# Side Chain by Side Chain: A Minibinder for an Archaeal GINS-Domain Protein

A tryptophan stands out in the patch this binder covers. Around it lie a few greasy residues, a pair of arginines and several glutamates, so a binder here has to satisfy both oil and charge. The patch belongs to a GINS subunit domain-containing protein from the archaeal candidate division MSBL1. GINS proteins are best known as parts of the DNA replication machinery.

The binder is a 76-residue minibinder. Every structure, gain, loss and tie described below was computed, not measured, and whether any of these designs binds in reality is unknown.

Target: MVSTKQLVRVLEDLSELELVGRSLGPLESGEEVYMRPWEASVLERRGIVEPTENFTLVGLRKRILAEEKSSKLEDLPESFYQVVFHRIENLRLEDRHDRAKEIDEALSALLDLRVQKLARLSISSTDIEGLPFEEKFLVNRLSDVISEWRRRLNSFFERPVKEGVDVRG

Starting binder: MKKYKKRSLKEYKKELKLIINHYDKYMIFYADGDDDDDFDEDEEKYLKALSKYVKLLRKAEKKGDDKEIINLLNKL

Modelled complex:
Amino acid sequence: MVSTKQLVRVLEDLSELELVGRSLGPLESGEEVYMRPWEASVLERRGIVEPTENFTLVGLRKRILAEEKSSKLEDLPESFYQVVFHRIENLRLEDRHDRAKEIDEALSALLDLRVQKLARLSISSTDIEGLPFEEKFLVNRLSDVISEWRRRLNSFFERPVKEGVDVRG
Amino acid sequence: MKKYKKRSLKEYKKELKLIINHYDKYMIFYADGDDDDDFDEDEEKYLKALSKYVKLLRKAEKKGDDKEIINLLNKL
């Protein structure tokens, strides 16, 4: 999440672009560079950059359909959740609340489908390396809860408590 | 470097909201206290710089110091 980057296109020639904790440049119009999604959102409002992928409503609806048809998690870019969040926030700031709601509802529908599959991954020891951070966070937390639950049940059935015994080895 | 058009105070406040809301979302995900073990040196440096910048923005907002808000955002 902290290291999440998105690819953006620079819209004008820049001698140096100053960001929090680093600088980029010089940059040419049309050059593609990685930056943090919040940085991209601010600079997009200034007309300096544009995202190379913006996750439109049509695109989100296509992803919902693909997710419904597959038993496995469909590929999702690492930056997906942060870019969609900033798109919704920008629509709200421009008073396009109906459009923001449509994007939010499509995101929620996609997430509902993915949560079921993420829960299954939490039960099986499947590699999660290709998931966005937000989904890895969920899988890891669910796995920990399930492991702790199993550990406690195994204590019941595999190591019964010996009552009345004073000696412990 | 092209000089940007002067942004309205309303636009500066939208930028401020975007930055603060993003920072707050990060804090929700890191609230469980595992930050020290997972960050490399560059990430830690970035988070310290961002935290300091956000603190300055919040202070200016709380005081209603519109000139300071504009000054801080023009540095970005």
């Amino acid at each position: 999440m902290v290291s999440t980057k998105q690819l953006v296109r620079v819209l004008e020639d820049l001698s140096e672009l100053e960001l929090v904790g680093r600088s980029l440049g010089p940059l040419e119009s049309g050059e593609e560079v990685y930056m943090r999604p919040w940085e991209a959102s601010v600079l997009e409002r200034r007309g300096i950059v544009e995202p190379t992928e913006n996750f439109t409503l049509v695109g989100l609806r296509k992803r919902i359909l693909a997710e419904e048809k597959s038993s496995k998690l469909e590929d999702l870019p690492e930056s997906f959740y942060q870019v969609v969040f900033h798109r919704i926030e920008n629509l709200r700031l421009e008073d396009r609340h109906d459009r923001a709601k449509e994007i939010d509802e499509a995101l929620s529908a996609l997430l509902d489908l993915r949560v079921q599959k993420l829960a299954r991954l939490s039960i099986s020891s499947t590699d999660i390396e290709g998931l966005p951070f937000e989904e890895k966070f969920l899988v890891n937390r669910l796995s920990d809860v399930i492991s702790e639950w199993r550990r406690r049940l195994n204590s019941f059935f595999e190591r019964p408590v010996k009552e009345g015994v004073d000696v412990r080895g | 470097m092209k000089k940007y058009k002067k942004r309205s105070l309303k636009e500066y406040k939208k930028e401020l909201k975007l930055i603060i809301n993003h920072y707050d979302k990060y804090m929700i995900f890191y609230a469980d206290g595992d930050d020290d073990d997972d960050f490399d040196e560059d990430e830690e440096k970035y988070l310290k710089a961002l935290s300091k910048y956000v603190k300055l923005l919040r202070k200016a907002e709380k005081k209603g110091d519109d000139k300071e808000i504009i000054n801080l955002l023009n540095k970005l």

In the binder, helix 1 lies along the target's Trp38, Arg45 and Glu89, while helix 2 and the loops reach its first few residues and Val20. Each step altered the running best. A variant replaced it only if predicted to bind better; otherwise the next step returned to the same running best.

## Step 1: L18I

Leu18, in the binder's helix 1, packed against the target's Leu93. The substitution kept the side chain greasy and the same size, but moved its branch closer to the backbone. This variant was predicted to bind more strongly than the running best, and it became the new one. Ile18 touched Val42, Arg45 and Glu89 as well as Leu93, and that broader contact probably helped.

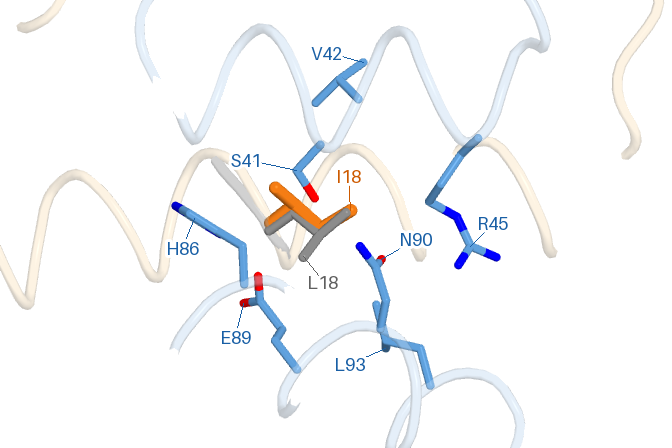
Close-up of L18I, with the old side chain in gray, the new one in orange and target residues including Val42, Arg45, Glu89 and Leu93 in blue. Only one of the repeated predictions is pictured each time, with dashes for its possible hydrogen bonds; only those that persist from model to model count as bonds in the text.

## Step 2: F29D

Phe29, near the end of helix 1, packed on the target's Phe133, Glu134 and Phe137. Asp is smaller and negatively charged. The predicted effect on the binder's hold was a much looser one. Asp29 only grazed Met1 and Val2, likely because a short, charged group cannot replace an aromatic ring among phenylalanines.

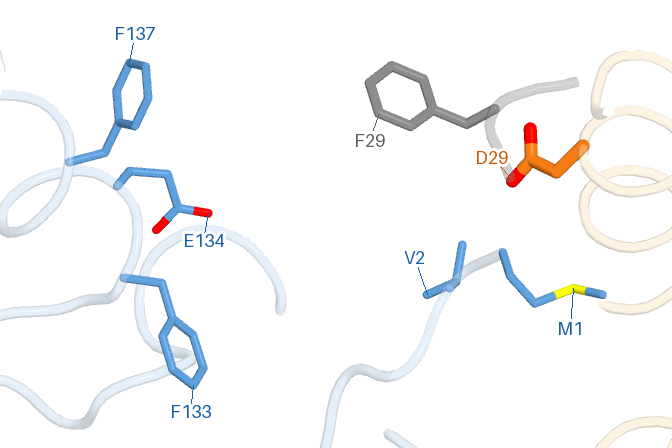
Close-up of F29D near the target's Phe133, Glu134 and Phe137.

## Step 3: E43K

Glu43, in helix 2, made a hydrogen bond to the target's Ser3 and a salt bridge with its Arg36. Lys reversed the charge. Predicted affinity stayed level with the running best, which was kept. Lys43 packed on Val2 instead, and both polar links were gone. The contacts do not explain why that cost nothing.

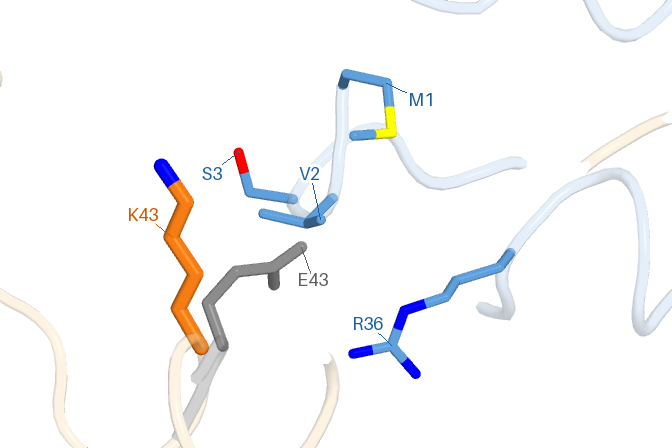
Close-up of E43K near the target's Val2, Ser3 and Arg36.

## Step 4: H22F

His22, in helix 1, packed on the target's Trp38. Phe offered a larger, purely greasy ring. Of the two, neither was the better predicted binder, so the running best stayed. Phe22 reached Val2, Gln82 and His86 as well as Trp38, but the binder's Tyr30 lost its contacts with Gln82, Phe133 and Glu134, which may have balanced the gain.

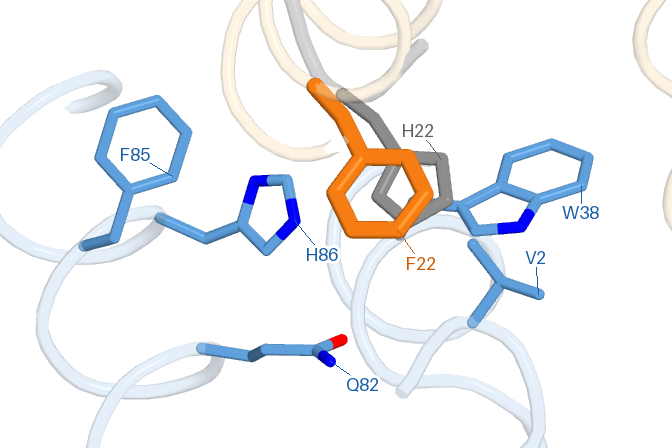
Close-up of H22F near the target's Trp38, Gln82 and His86.

## Step 5: K14P/E15A/L47I

Lys14 and Glu15, in helix 1, made salt bridges with the target's Glu94 and Arg46 respectively. Leu47, in helix 2, only brushed Met1. The triple variant was predicted to bind far more weakly than the running best. The whole binder shifted, and both salt bridges disappeared, along with one from the binder's Glu11 to Arg45. Proline tends to disrupt helices, a plausible contributor, but the three substitutions cannot be separated.

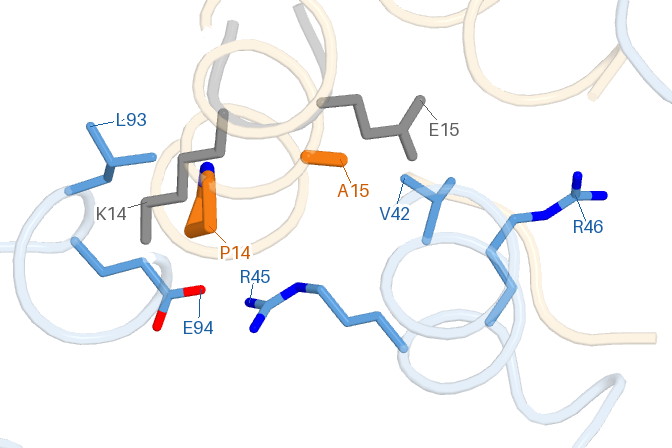
Close-up of K14P and E15A near the target's Arg45, Arg46 and Glu94.

## Step 6: E11W

Glu11, in helix 1, formed a salt bridge with the target's Arg45, though it also sat near the like-charged Glu94. Trp swapped that charge for a bulky ring. The predicted hold became much looser. Trp11 barely met Arg46, and the binder's Arg7 lost its packing there too. The missing negative charge opposite Arg45 is the likeliest reason.

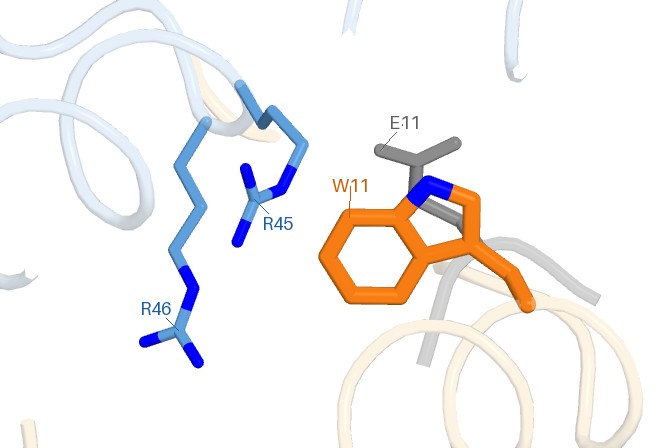
Close-up of E11W near the target's Arg45 and Arg46.

## Step 7: I18K

Ile18 packed on the target's Val42, Arg45, Glu89 and Leu93. Lys brought a long, positively charged side chain to the same spot. Predicted affinity fell far below that of the running best. The model no longer settled on a reliable placement for the binder, so there are no new contacts to read. A charge is probably poorly suited to a place beside Val42 and Leu93, with Arg45 also close.

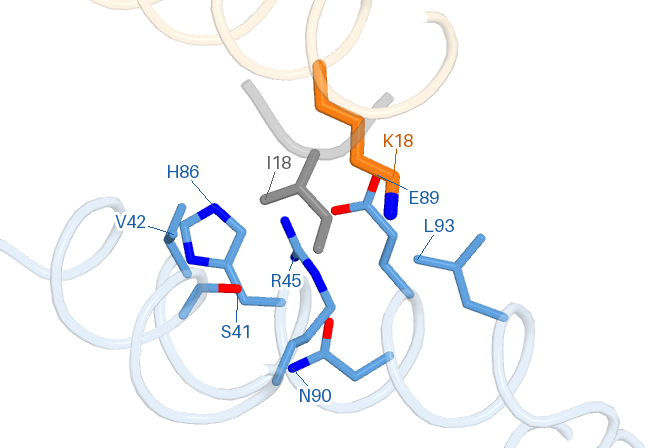
Close-up of I18K near the target's Val42, Arg45, Glu89 and Leu93.

## Step 8: E15Q/I18Y/L50W

Glu15 held the target's Arg46 by a salt bridge, Ile18 filled its greasy contact, and Leu50, in helix 2, packed on Trp38. Of the two, the running best was predicted to be much the better binder. Gln15, which has no charge, only skimmed Val42 and Arg46. Tyr18 gained hydrogen bonds to Ser41 and His86 but lost Arg45 and Leu93, while Trp50 stayed on Trp38. Losing the salt bridge may have hurt, but the blame cannot be divided.

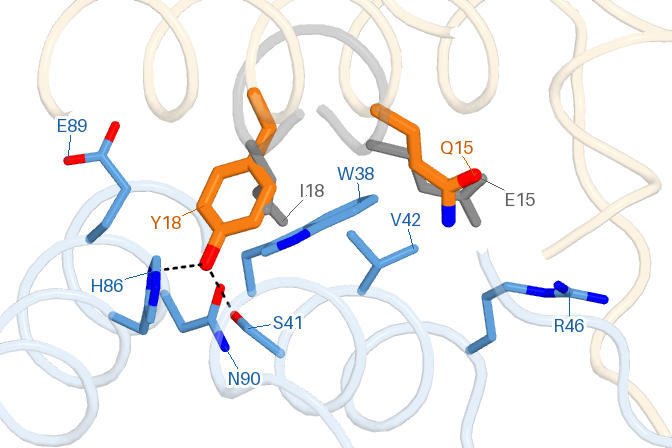
Close-up of I18Y and E15Q near the target's Ser41, Val42, Arg46 and His86.

## Step 9: I18L/N21Q/F39Y

Ile18 packed as before, Asn21 made a hydrogen bond to the target's Glu89, and Phe39, in a loop, packed on Met1. This variant was predicted to bind more weakly than the running best. Leu18 lost Val42 but met Asn90, Gln21 touched Glu89 without the hydrogen bond, and Tyr39 had no lasting contact. Any of these losses could have contributed.

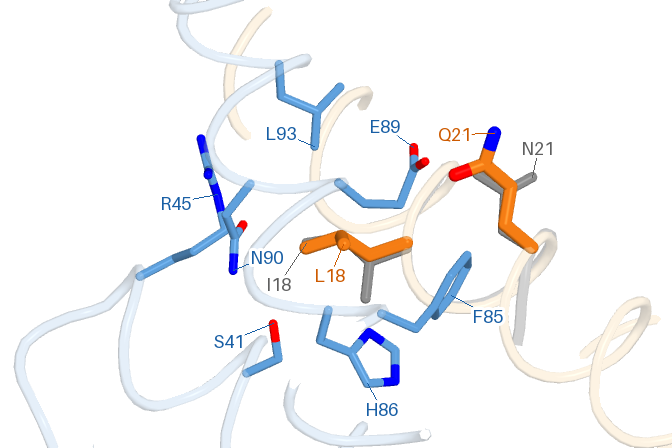
Close-up of I18L and N21Q near the target's Arg45, Glu89, Asn90 and Leu93.

## Step 10: K25Y/A49K/L76I

Lys25, in helix 1, packed on the target's Phe85. Ala49, in helix 2, scarcely met Val20 and Gly21. Leu76, at the binder's end, packed on Leu19 and Trp38. The predicted hold became tighter, and this variant became the running best. Tyr25 packed on Met1, Gln82, Phe85 and Glu134, with a hydrogen bond to Glu134, while positions 49 and 76 kept their contacts. Tyr25 is therefore the likeliest source of the gain, though nothing here isolates it.

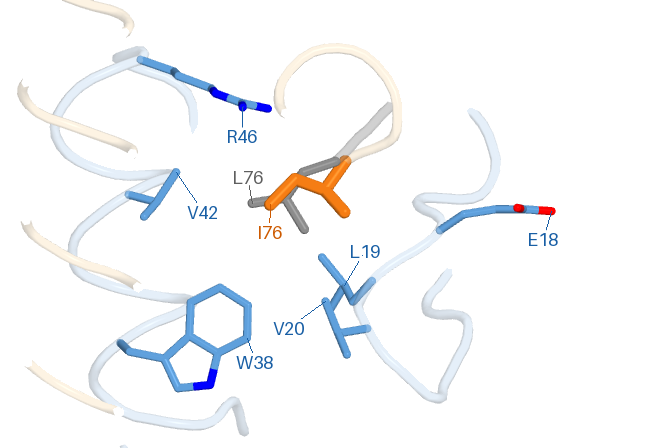
Close-up of L76I near the target's Leu19, Trp38 and Arg46.

## Step 11: F29N/E43Y/Y53V

Phe29 packed on the target's Met1, Phe133, Glu134 and Phe137. Glu43 made a hydrogen bond to Ser3, and Tyr53, in helix 2, packed on Val20. Predicted affinity fell far below the running best's, with no dependable placement of the binder. Asn is small and polar, a doubtful stand-in for Phe29's ring, but the other two substitutions may share the blame.

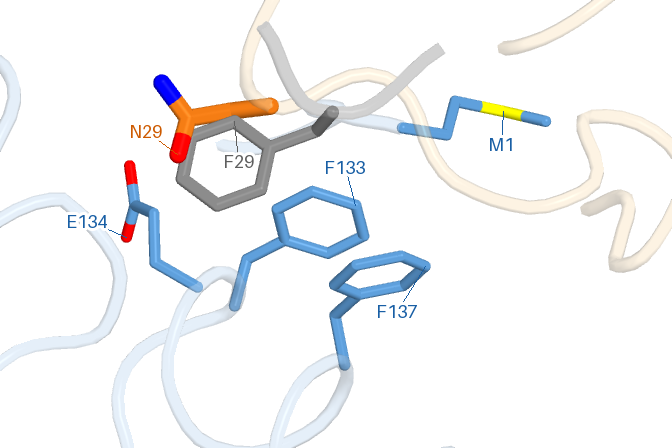
Close-up of F29N near the target's Met1, Phe133, Glu134 and Phe137.

## Step 12: K2S/I19V/H22Y

Lys2 had no steady contact. Ile19 packed on the target's Trp38 and Val42, and His22 now had hydrogen bonds to Gln82 and His86. Of the two, the running best was the better predicted binder. The smaller Val19 lost Val42, and Tyr22 kept Trp38 and His86 but lost Gln82 and both hydrogen bonds. Either change could explain the drop.

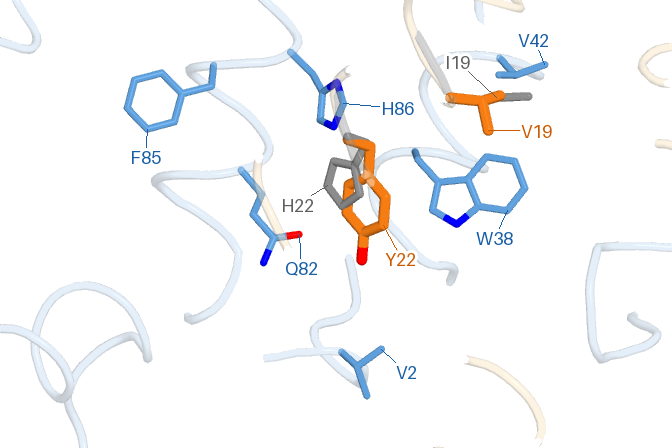
Close-up of H22Y and I19V near the target's Trp38, Val42, Gln82 and His86.

## Step 13: Y4K/Y25F/Y53H

Tyr4, in a loop, packed on the target's Leu17 and Ile48. Tyr25 combined packing with its hydrogen bond to Glu134, and Tyr53 sat on Val20. The variant was predicted to bind more weakly than the running best. Lys4 found no steady contact, Phe25 kept the packing but not the hydrogen bond, and His53 stayed on Val20. The first two losses are both plausible causes.

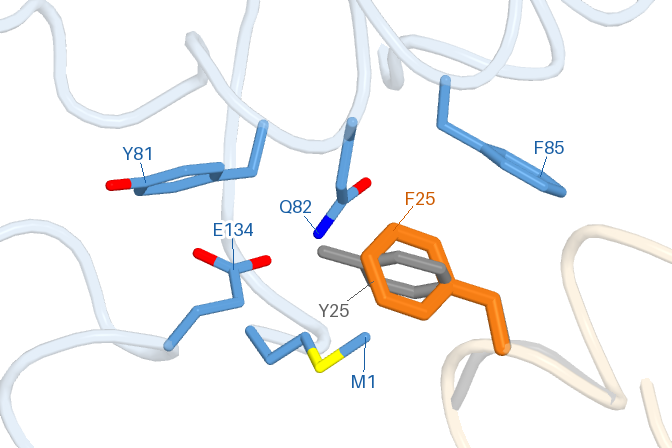
Close-up of Y25F near the target's Met1, Gln82, Phe85 and Glu134.

## Step 14: K17L

Lys17, in helix 1, only grazed the target's Glu89 and Leu93. Leu removed its charge. The predicted hold was neither tighter nor looser, and the running best stayed. Leu17 grazed the same two residues, which fits a position at the margin of the interface.

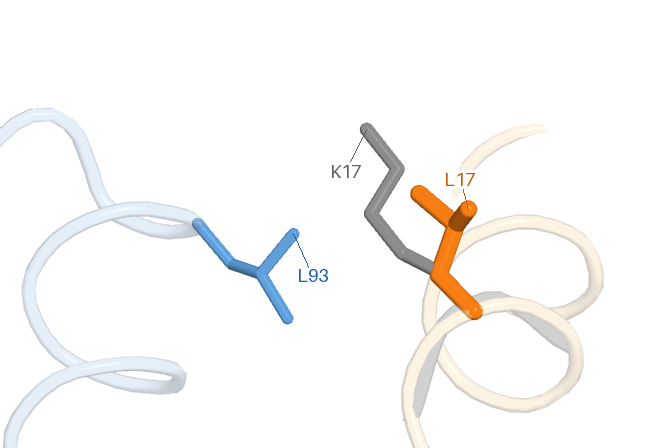
Close-up of K17L near the target's Leu93.

## Step 15: K49R

Lys49 lightly touched the target's Val20 and Gly21. Arg kept the positive charge. Predicted affinity stayed level, so nothing was carried forward. Arg49 made the same faint contacts, as might be expected from so similar a side chain.

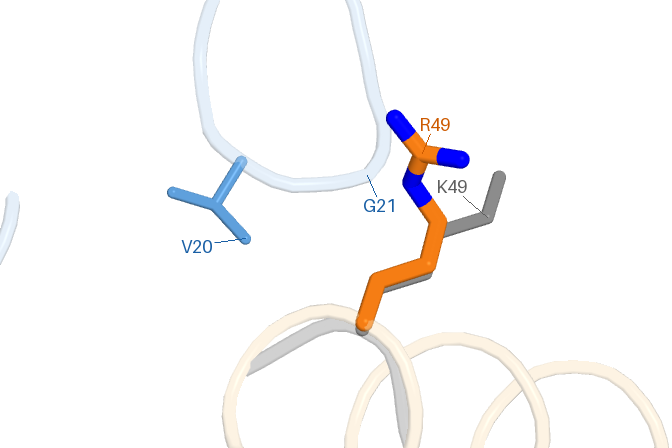
Close-up of K49R near the target's Val20 and Gly21.

## Step 16: Y25V/E43Y/L73Y

Tyr25 and Glu43 held their contacts with Glu134 and Ser3, and Leu73, in helix 3, made a hydrogen bond to the target's Arg46 through its own backbone. Of the two, the running best was predicted to be far the better binder. The variant had no trustworthy placement. Val25 lacks an aromatic ring and a hydroxyl, which may matter, but the three effects cannot be untangled.

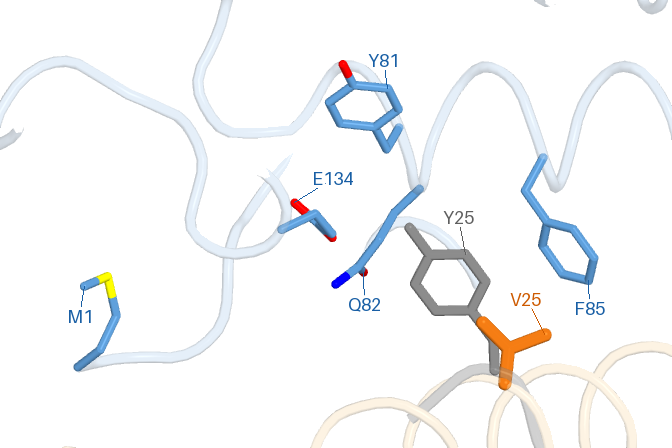
Close-up of Y25V near the target's Met1, Gln82, Phe85 and Glu134.

## The final design

The overall best was the variant from step 10, carrying L18I/K25Y/A49K/L76I. It was predicted to bind far more strongly than the starting design.

Final binder: MKKYKKRSLKEYKKELKIIINHYDYYMIFYADGDDDDDFDEDEEKYLKKLSKYVKLLRKAEKKGDDKEIINLLNKI

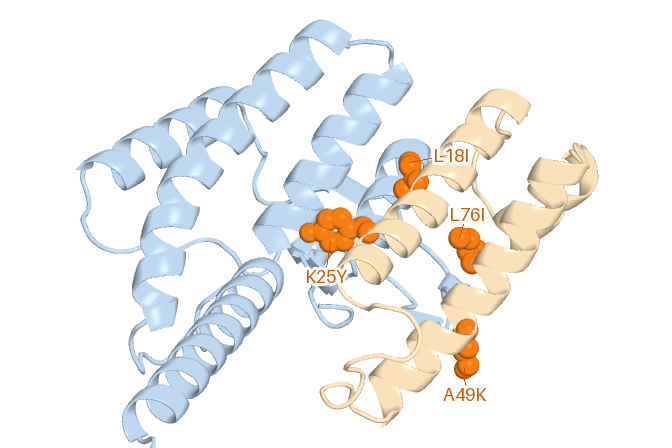
The whole complex, with the target in pale blue, the binder in pale orange and the side chains that differ from the start as orange spheres.

## What this target wants from a binder

The predictions favor a helix that matches the target's mixture of grease and charge. At position 18, beside Val42 and Leu93, they favor Ile: Leu was weaker, and Lys was much worse. Tyr fared badly there too, but only alongside other substitutions. Position 29 wants an aromatic ring against Phe133 and Phe137. Asp alone was very costly, and Asn failed in company.

Position 11 wants a negative charge facing Arg45, not a bulky Trp. Lys14 and Glu15 look worth keeping for their salt bridges with Glu94 and Arg46, though neither was tested alone. Tyr appears to suit position 25, where it can both pack and hydrogen-bond to Glu134. Phe and Val did worse there, but always with other changes.

Some positions are forgiving. Lys at 43, Phe at 22, Leu at 17 and Arg at 49 each left predicted binding level. The things to avoid are a charge in the greasy contact at 18, a small polar group in place of Phe29, and the loss of a charge that pairs with the target's arginines.